Researcher: The target is polyprenyl synthetase from Eubacteriales: MEDELNNLVNDAGIPSVSKLYGYFFQNSGKHLRPALVFLSAGAVKKQQTNEENHLIQLGFALELLHSASLVHDDIIDEDMTRRGQKTLNNMFGNKIAVLAGDTLFSHAYSITSNLFPREYSQVVADLSFKMCVAEIEQAKGNINREKYFNIIEGKTALFTSVCCKLGAILAGGTKSEIKSLESFGLNFGMAYQIKDDFVDGDPNALKYVTMDDARAFSSKAKKAIAGLDDSVYKQNLCELMDYMMNV

The starting nanobody, numbered sequentially rather than by an antibody scheme, is: QVQLVESGGGLVQAGGSLRLSCAASGFRSILLTMAWFRRAPGKEREFVAAIIALFGKTYYADSVKGRFTISRDHAKNTVSLQMNSLRPEDTAVYYCAAVLFGLFGVPPEGEYDYWGQGTRVTVSA

Predicted complex (target, then binder):
Amino acid sequence: MEDELNNLVNDAGIPSVSKLYGYFFQNSGKHLRPALVFLSAGAVKKQQTNEENHLIQLGFALELLHSASLVHDDIIDEDMTRRGQKTLNNMFGNKIAVLAGDTLFSHAYSITSNLFPREYSQVVADLSFKMCVAEIEQAKGNINREKYFNIIEGKTALFTSVCCKLGAILAGGTKSEIKSLESFGLNFGMAYQIKDDFVDGDPNALKYVTMDDARAFSSKAKKAIAGLDDSVYKQNLCELMDYMMNV
Amino acid sequence: QVQLVESGGGLVQAGGSLRLSCAASGFRSILLTMAWFRRAPGKEREFVAAIIALFGKTYYADSVKGRFTISRDHAKNTVSLQMNSLRPEDTAVYYCAAVLFGLFGVPPEGEYDYWGQGTRVTVSA
Repeated sequence: MEDELNNLVNDAGIPSVSKLYGYFFQNSGKHLRPALVFLSAGAVKKQQTNEENHLIQLGFALELLHSASLVHDDIIDEDMTRRGQKTLNNMFGNKIAVLAGDTLFSHAYSITSNLFPREYSQVVADLSFKMCVAEIEQAKGNINREKYFNIIEGKTALFTSVCCKLGAILAGGTKSEIKSLESFGLNFGMAYQIKDDFVDGDPNALKYVTMDDARAFSSKAKKAIAGLDDSVYKQNLCELMDYMMNV
Repeated sequence: QVQLVESGGGLVQAGGSLRLSCAASGFRSILLTMAWFRRAPGKEREFVAAIIALFGKTYYADSVKGRFTISRDHAKNTVSLQMNSLRPEDTAVYYCAAVLFGLFGVPPEGEYDYWGQGTRVTVSA
């Protein structure tokens, strides 16, 4: 049986696009964003749901959006390697890489607009806008502690927040459940990104944050969902937070 | 970190059954895509079966479909491979492998981060 990712890639339906997707995804990441969608939905339902295909499509759309940001970031930062292989901009040039990133973004929007209620594409559009604003602010430089937090919120934490929010909405969560999981995702992304930046020796992180900042956000994430009914999914969200803090 | 320990290998006659078990520690198995691979003497390691993180969808190599069943026990944090109707060509060292998530189908062999030491299965004619 072929890889499910390869099936989704081939469903792009255009040979030249399928080649670019195949190159980019041959060293796919850990699929954290889709996992947050699935775990958040599970925390609402407390068991598997017959909506698995919709969860897969939503997770895939959000992975496409994340991948679009990586492709464009590599161009902006002039990065020549990613995950041990040449970036799209290195391999195919900036022109093709820009268009590939646009294609990934557009494909994510097509999925959310065509297969899901309007709220999903509105949330994804708002997320994309805020991510772009954060990228522009980063590119302008002049970083301080407050701006560092605002940038990582826009670039990373809002994304993980949206993953949890949309997973909870798809599962039919109450307003309170959706808000709790949205808050978990936001604090999760803050903790994760601060820890990653600090451990990687990012000059702005080393100058403006400590691991205590990351641990504070990790604690807030767990507290945000403490009021949800117990489930293996709630437990796994907390364990995932701990895992990300220790890698 | 994550450790995988296989058990249940041994000698069995053709047509017989054997149950392999893989105990995971250091991470909850629901978050792991876990797979069995095998290496027959003189051959490359090949995929046997997988169970995907979270949803628990299962996948099988064509050579074992209908004979082997992969399952997960969340309480014991284990993955098992029930092997029925065994054939001499099933003789191999069987390896348990795992990766965090791997949600969109069976991960390629190179994407598994954690491997057990292997357990030997011999199927006599």

Modeller: All structures and outcomes here are computed predictions, not measurements.

Researcher: My colleague thinks the binder with R28H and L103W binds more poorly than the starting design. Is that so?

Modeller: Yes, predicted binding is weaker, so the start remains our reference. In it, binder R28 in CDR1 rests against target E239, while L103 in CDR3 packs against target P34 and A35 and makes a backbone hydrogen bond to H31. The variant cannot be placed confidently. Tryptophan may be too bulky for the leucine's space, but either substitution could be responsible.

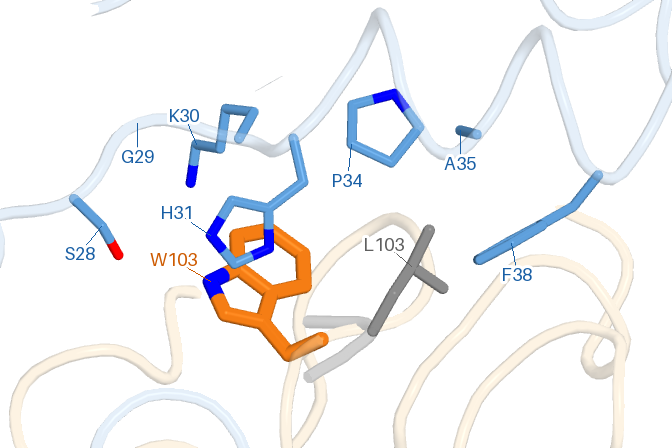
L103W laid onto the reference pose near target H31, P34 and A35, with the old side chain gray, the new one orange and target residues blue. Each close-up shows one of several predicted models, with close polar atoms joined by dashes; the text follows the consensus of the predictions, so the two can differ.

Researcher: Should F101Q with G105I go into affinity maturation?

Modeller: No, the pair is predicted to undermine binding. In CDR3, F101 sits among target K30, L32, A35 and L240, while G105 only grazes target E4 and L5. No reliable pose emerges for the variant. Glutamine probably suits that largely hydrophobic patch poorly, though replacing a flexible glycine could also strain the loop.

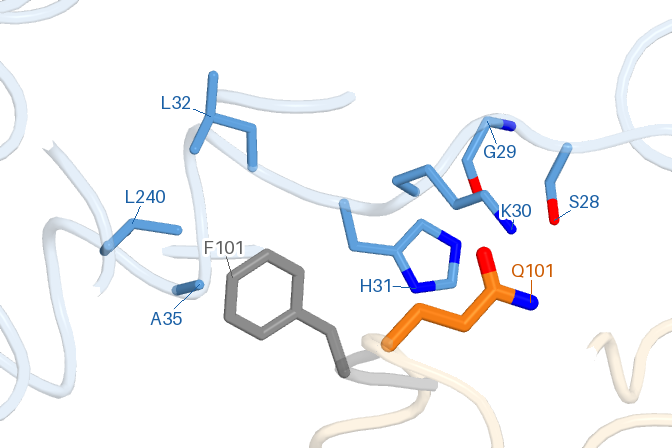
F101Q laid onto the reference pose near target K30, L32, A35 and L240.

Researcher: L31H would impair recognition of the target. True?

Modeller: True, according to the prediction. Binder L31 in CDR1 lies against target L39 and N236, and with histidine the binding mode becomes uncertain. A polar ring is probably a poor replacement in a contact between leucines.

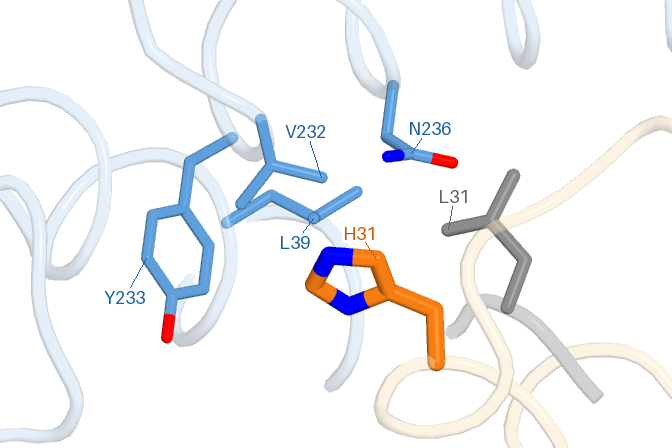
L31H beside target L39, V232, Y233 and N236.

Researcher: Would Y59G with V106Y be a step backward?

Modeller: Yes, modelled binding worsens. Y59 in CDR2 leans on target M1, whereas V106 in CDR3 has no steady partner. The variant's placement is unclear. Removing one aromatic ring may cost packing, or adding another may crowd the loop; this step cannot separate the two.

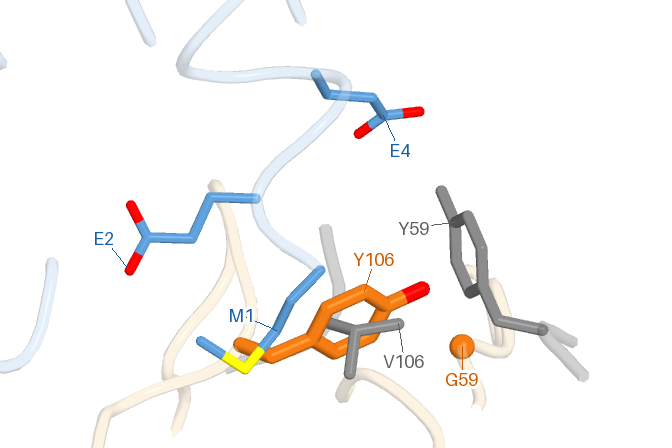
Y59G and V106Y near target M1, E2 and E4.

Researcher: If we swap in V106N, does the binder hold on any differently?

Modeller: Not really; predicted binding is about the same, and the reference stays. Binder V106 has no lasting target contact to lose, which may explain the tolerance, although the pose with asparagine is uncertain.

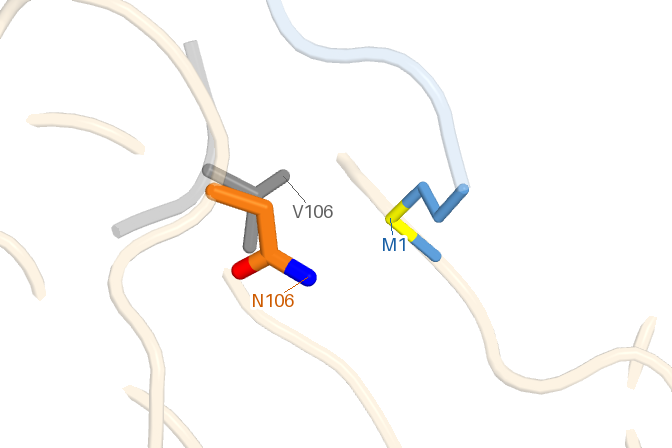
V106N with target M1.

Researcher: Will the target be bound less tightly after I30L and L54I?

Modeller: No, far more tightly in the prediction, and this becomes the reference. In CDR1, I30 only brushes target Y233 and N236, whereas L30 packs against both and V232. In CDR2, I54 keeps the leucine's target partners, A35, F38 and L39. Binder R28 also gains contact with target N236, and framework H74 with target V232. Both substitutions just move a side-chain branch, suggesting a better shape fit, but this step alone cannot divide the credit.

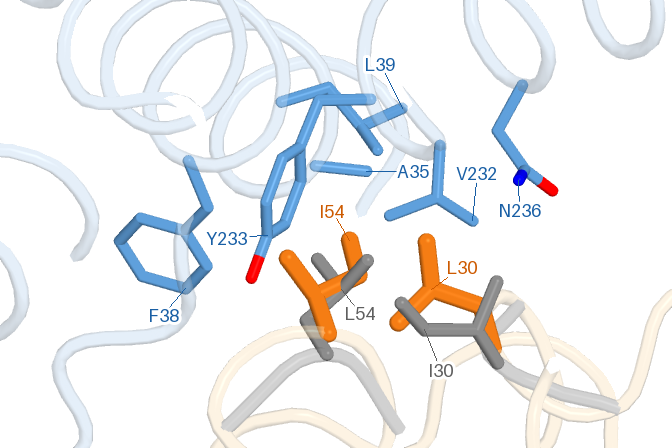
I30L and L54I among target A35, F38, L39, V232, Y233 and N236.

Researcher: My colleague expects the F104M variant to bind more poorly than this reference. Do you agree?

Modeller: Yes, computed binding is far weaker. F104 in CDR3 nestles among target E4, L5, H31, P34, I56, G59 and F60, and its backbone hydrogen-bonds to those of E4 and L5. Methionine leaves no dependable pose. It is hydrophobic too, but a flexible chain probably cannot fill this pocket as a broad, rigid ring does.

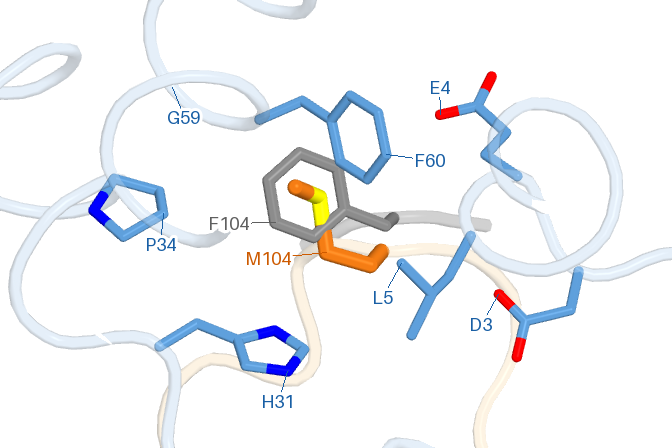
F104M among target E4, L5, H31, P34, G59 and F60.

Researcher: Does K57V belong in the maturation round?

Modeller: It is optional: predicted binding is little changed, and the reference keeps lysine. K57 in CDR2 forms a salt bridge with target E4, while valine makes no steady contact. Binder F104 also loses its packing and backbone hydrogen bond with target L5. The contacts do not explain why these losses cost so little.

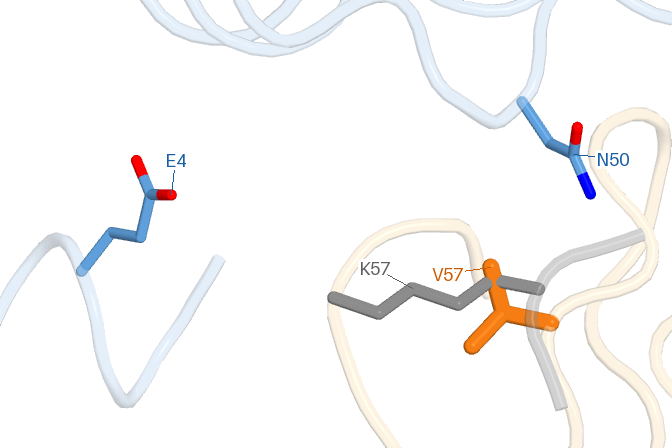
K57V near target E4 and N50.

Researcher: Is it true that F55Q would impair recognition?

Modeller: No, recognition is predicted to improve, and Q55 joins the reference. F55 in CDR2 contacts target F38, L55 and I56, with a backbone hydrogen bond to Q48. Glutamine retains only F38, so the contacts offer no clear explanation. Perhaps a polar side chain sits more comfortably there than the bulky ring.

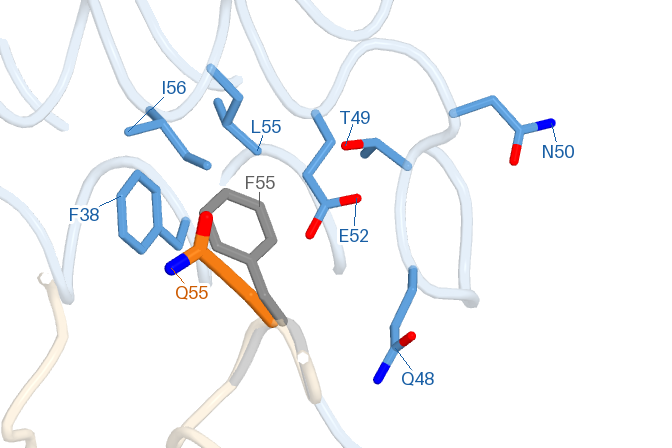
F55Q near target F38, Q48, L55 and I56.

Researcher: Would I54L set this binder back?

Modeller: Yes, predicted binding worsens greatly. Either residue at this CDR2 position touches target A35, F38 and L39, so the partners alone do not account for it. Isoleucine branches closer to the backbone and may fit that helical surface better. It stays in the reference.

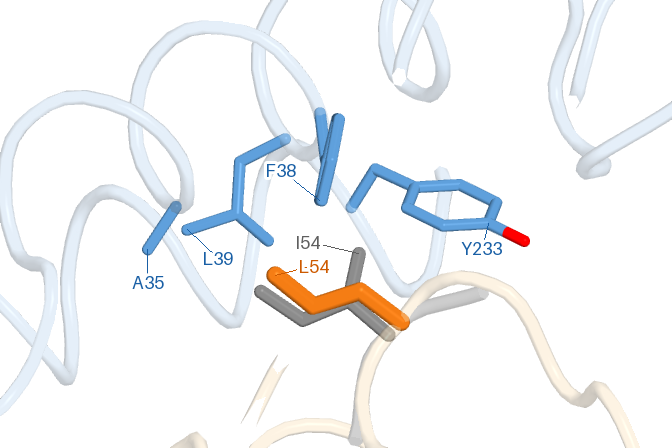
I54L beside target A35, F38, L39 and Y233.

Researcher: With R28S and E111Q swapped in, does the binder's hold change?

Modeller: Yes, it is predicted to hold on better, and both are carried forward. Binder R28 packs against target N236 and E239, forming a salt bridge with the latter; S28 instead hydrogen-bonds to N236. Position 111 in CDR3 only skims target Q26 before and after. The short hydrogen-bonding side chain may suit CDR1 better, but removing the charge at 111 could also contribute.

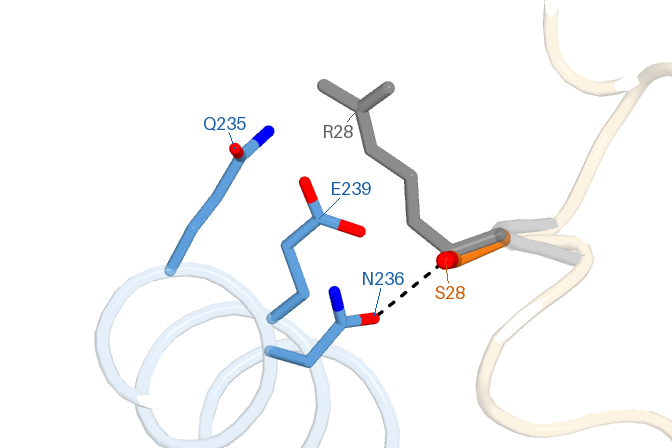
R28S near target Q235, N236 and E239.

Researcher: Will binding be less tight after P108M and Q111E?

Modeller: Yes, it is expected to loosen, so neither is kept. In CDR3, P108 lightly touches target M1 and D3, and methionine grazes only M1. Glutamate at binder position 111 loses the faint contact with target Q26. Such marginal contacts explain little; losing proline's rigidity or restoring the charge might matter more.

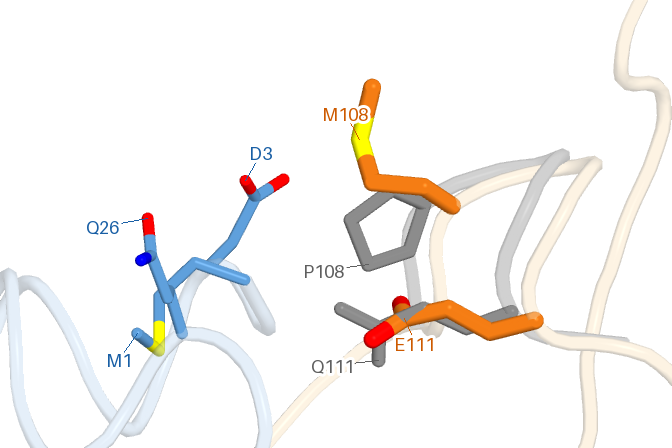
P108M and Q111E near target M1, D3 and Q26.

Researcher: My colleague suspects that S28E with L31Q weakens binding. What is your opinion?

Modeller: The prediction agrees, by a large margin, and the reference stands. Binder S28's hydrogen bond to target N236 gives way to a glancing contact between E28 and target E239, where like charges may repel. Binder Q31 hydrogen-bonds to N236 but lacks leucine's packing against target L39, and binder I54 loses target Y233. New contacts, from binder L103 to target H31 and from binder Q111 to the target's Q26 backbone, apparently do not compensate. The result echoes L31H, although either substitution could contribute.

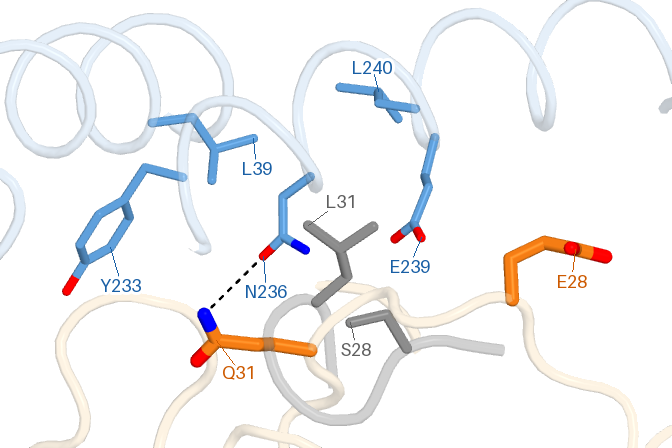
S28E and L31Q near target L39, Y233, N236 and E239.

Researcher: On the current reference, should I54L go into affinity maturation?

Modeller: No, it is predicted to undermine binding here too. Leucine keeps target A35, F38 and L39 but loses isoleucine's contact with Y233. Binder S28 gains a backbone hydrogen bond to target E239, and binder L103 gains one, plus packing, with target H31. Since leucine fares worse in both backgrounds, side-chain shape at 54 appears to matter in itself.

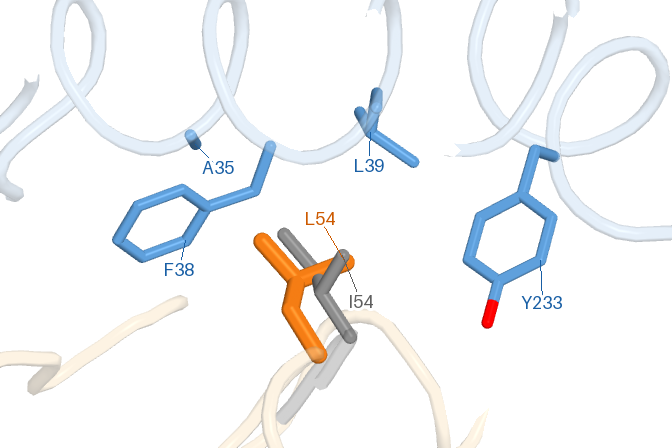
I54L with target A35, F38, L39 and Y233.

Researcher: Which design is best overall?

Modeller: The one carrying R28S, I30L, L54I, F55Q and E111Q, which has a confidently modelled interface and is predicted to bind far better than the start: QVQLVESGGGLVQAGGSLRLSCAASGFSSLLLTMAWFRRAPGKEREFVAAIIAIQGKTYYADSVKGRFTISRDHAKNTVSLQMNSLRPEDTAVYYCAAVLFGLFGVPPEGQYDYWGQGTRVTVSA

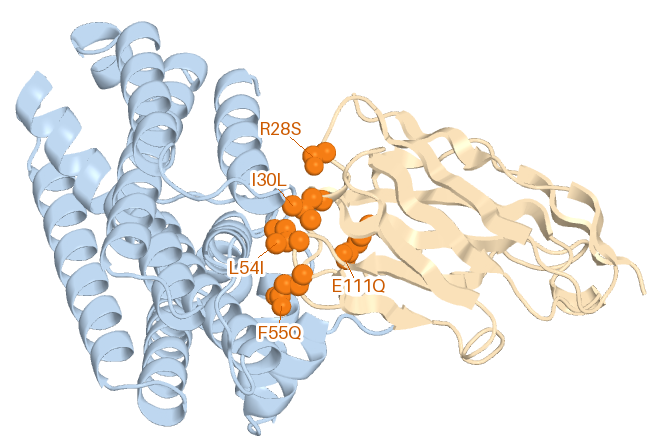
The final complex, with the target pale blue, the binder pale orange and side chains that differ from the start as orange spheres.

Researcher: What does this target want from a binder?

Modeller: The predictions favor closely fitted hydrophobic side chains against its helices. Single substitutions give the clearest support to the binder's aromatic F104 in the pocket around target P34 and F60, its L31 against target L39, and its beta-branched I54 against target A35, F38, L39 and Y233. At binder position 55, glutamine is preferred to phenylalanine.

Paired substitutions suggest, less directly, keeping the binder's L30, F101 and L103 for packing, a small polar S28 beside target N236, and P108 and Q111 in CDR3. Binder F27 and L100 also pack against target Y243, and binder D113 forms a salt bridge with target K30, though no step varies them.

Binder K57V and V106N appear tolerated. The predictions argue against methionine at 104, leucine at 54 and polar replacements at 31, and more tentatively against glutamine at 101, extra bulk at 103 and a negative charge at 28.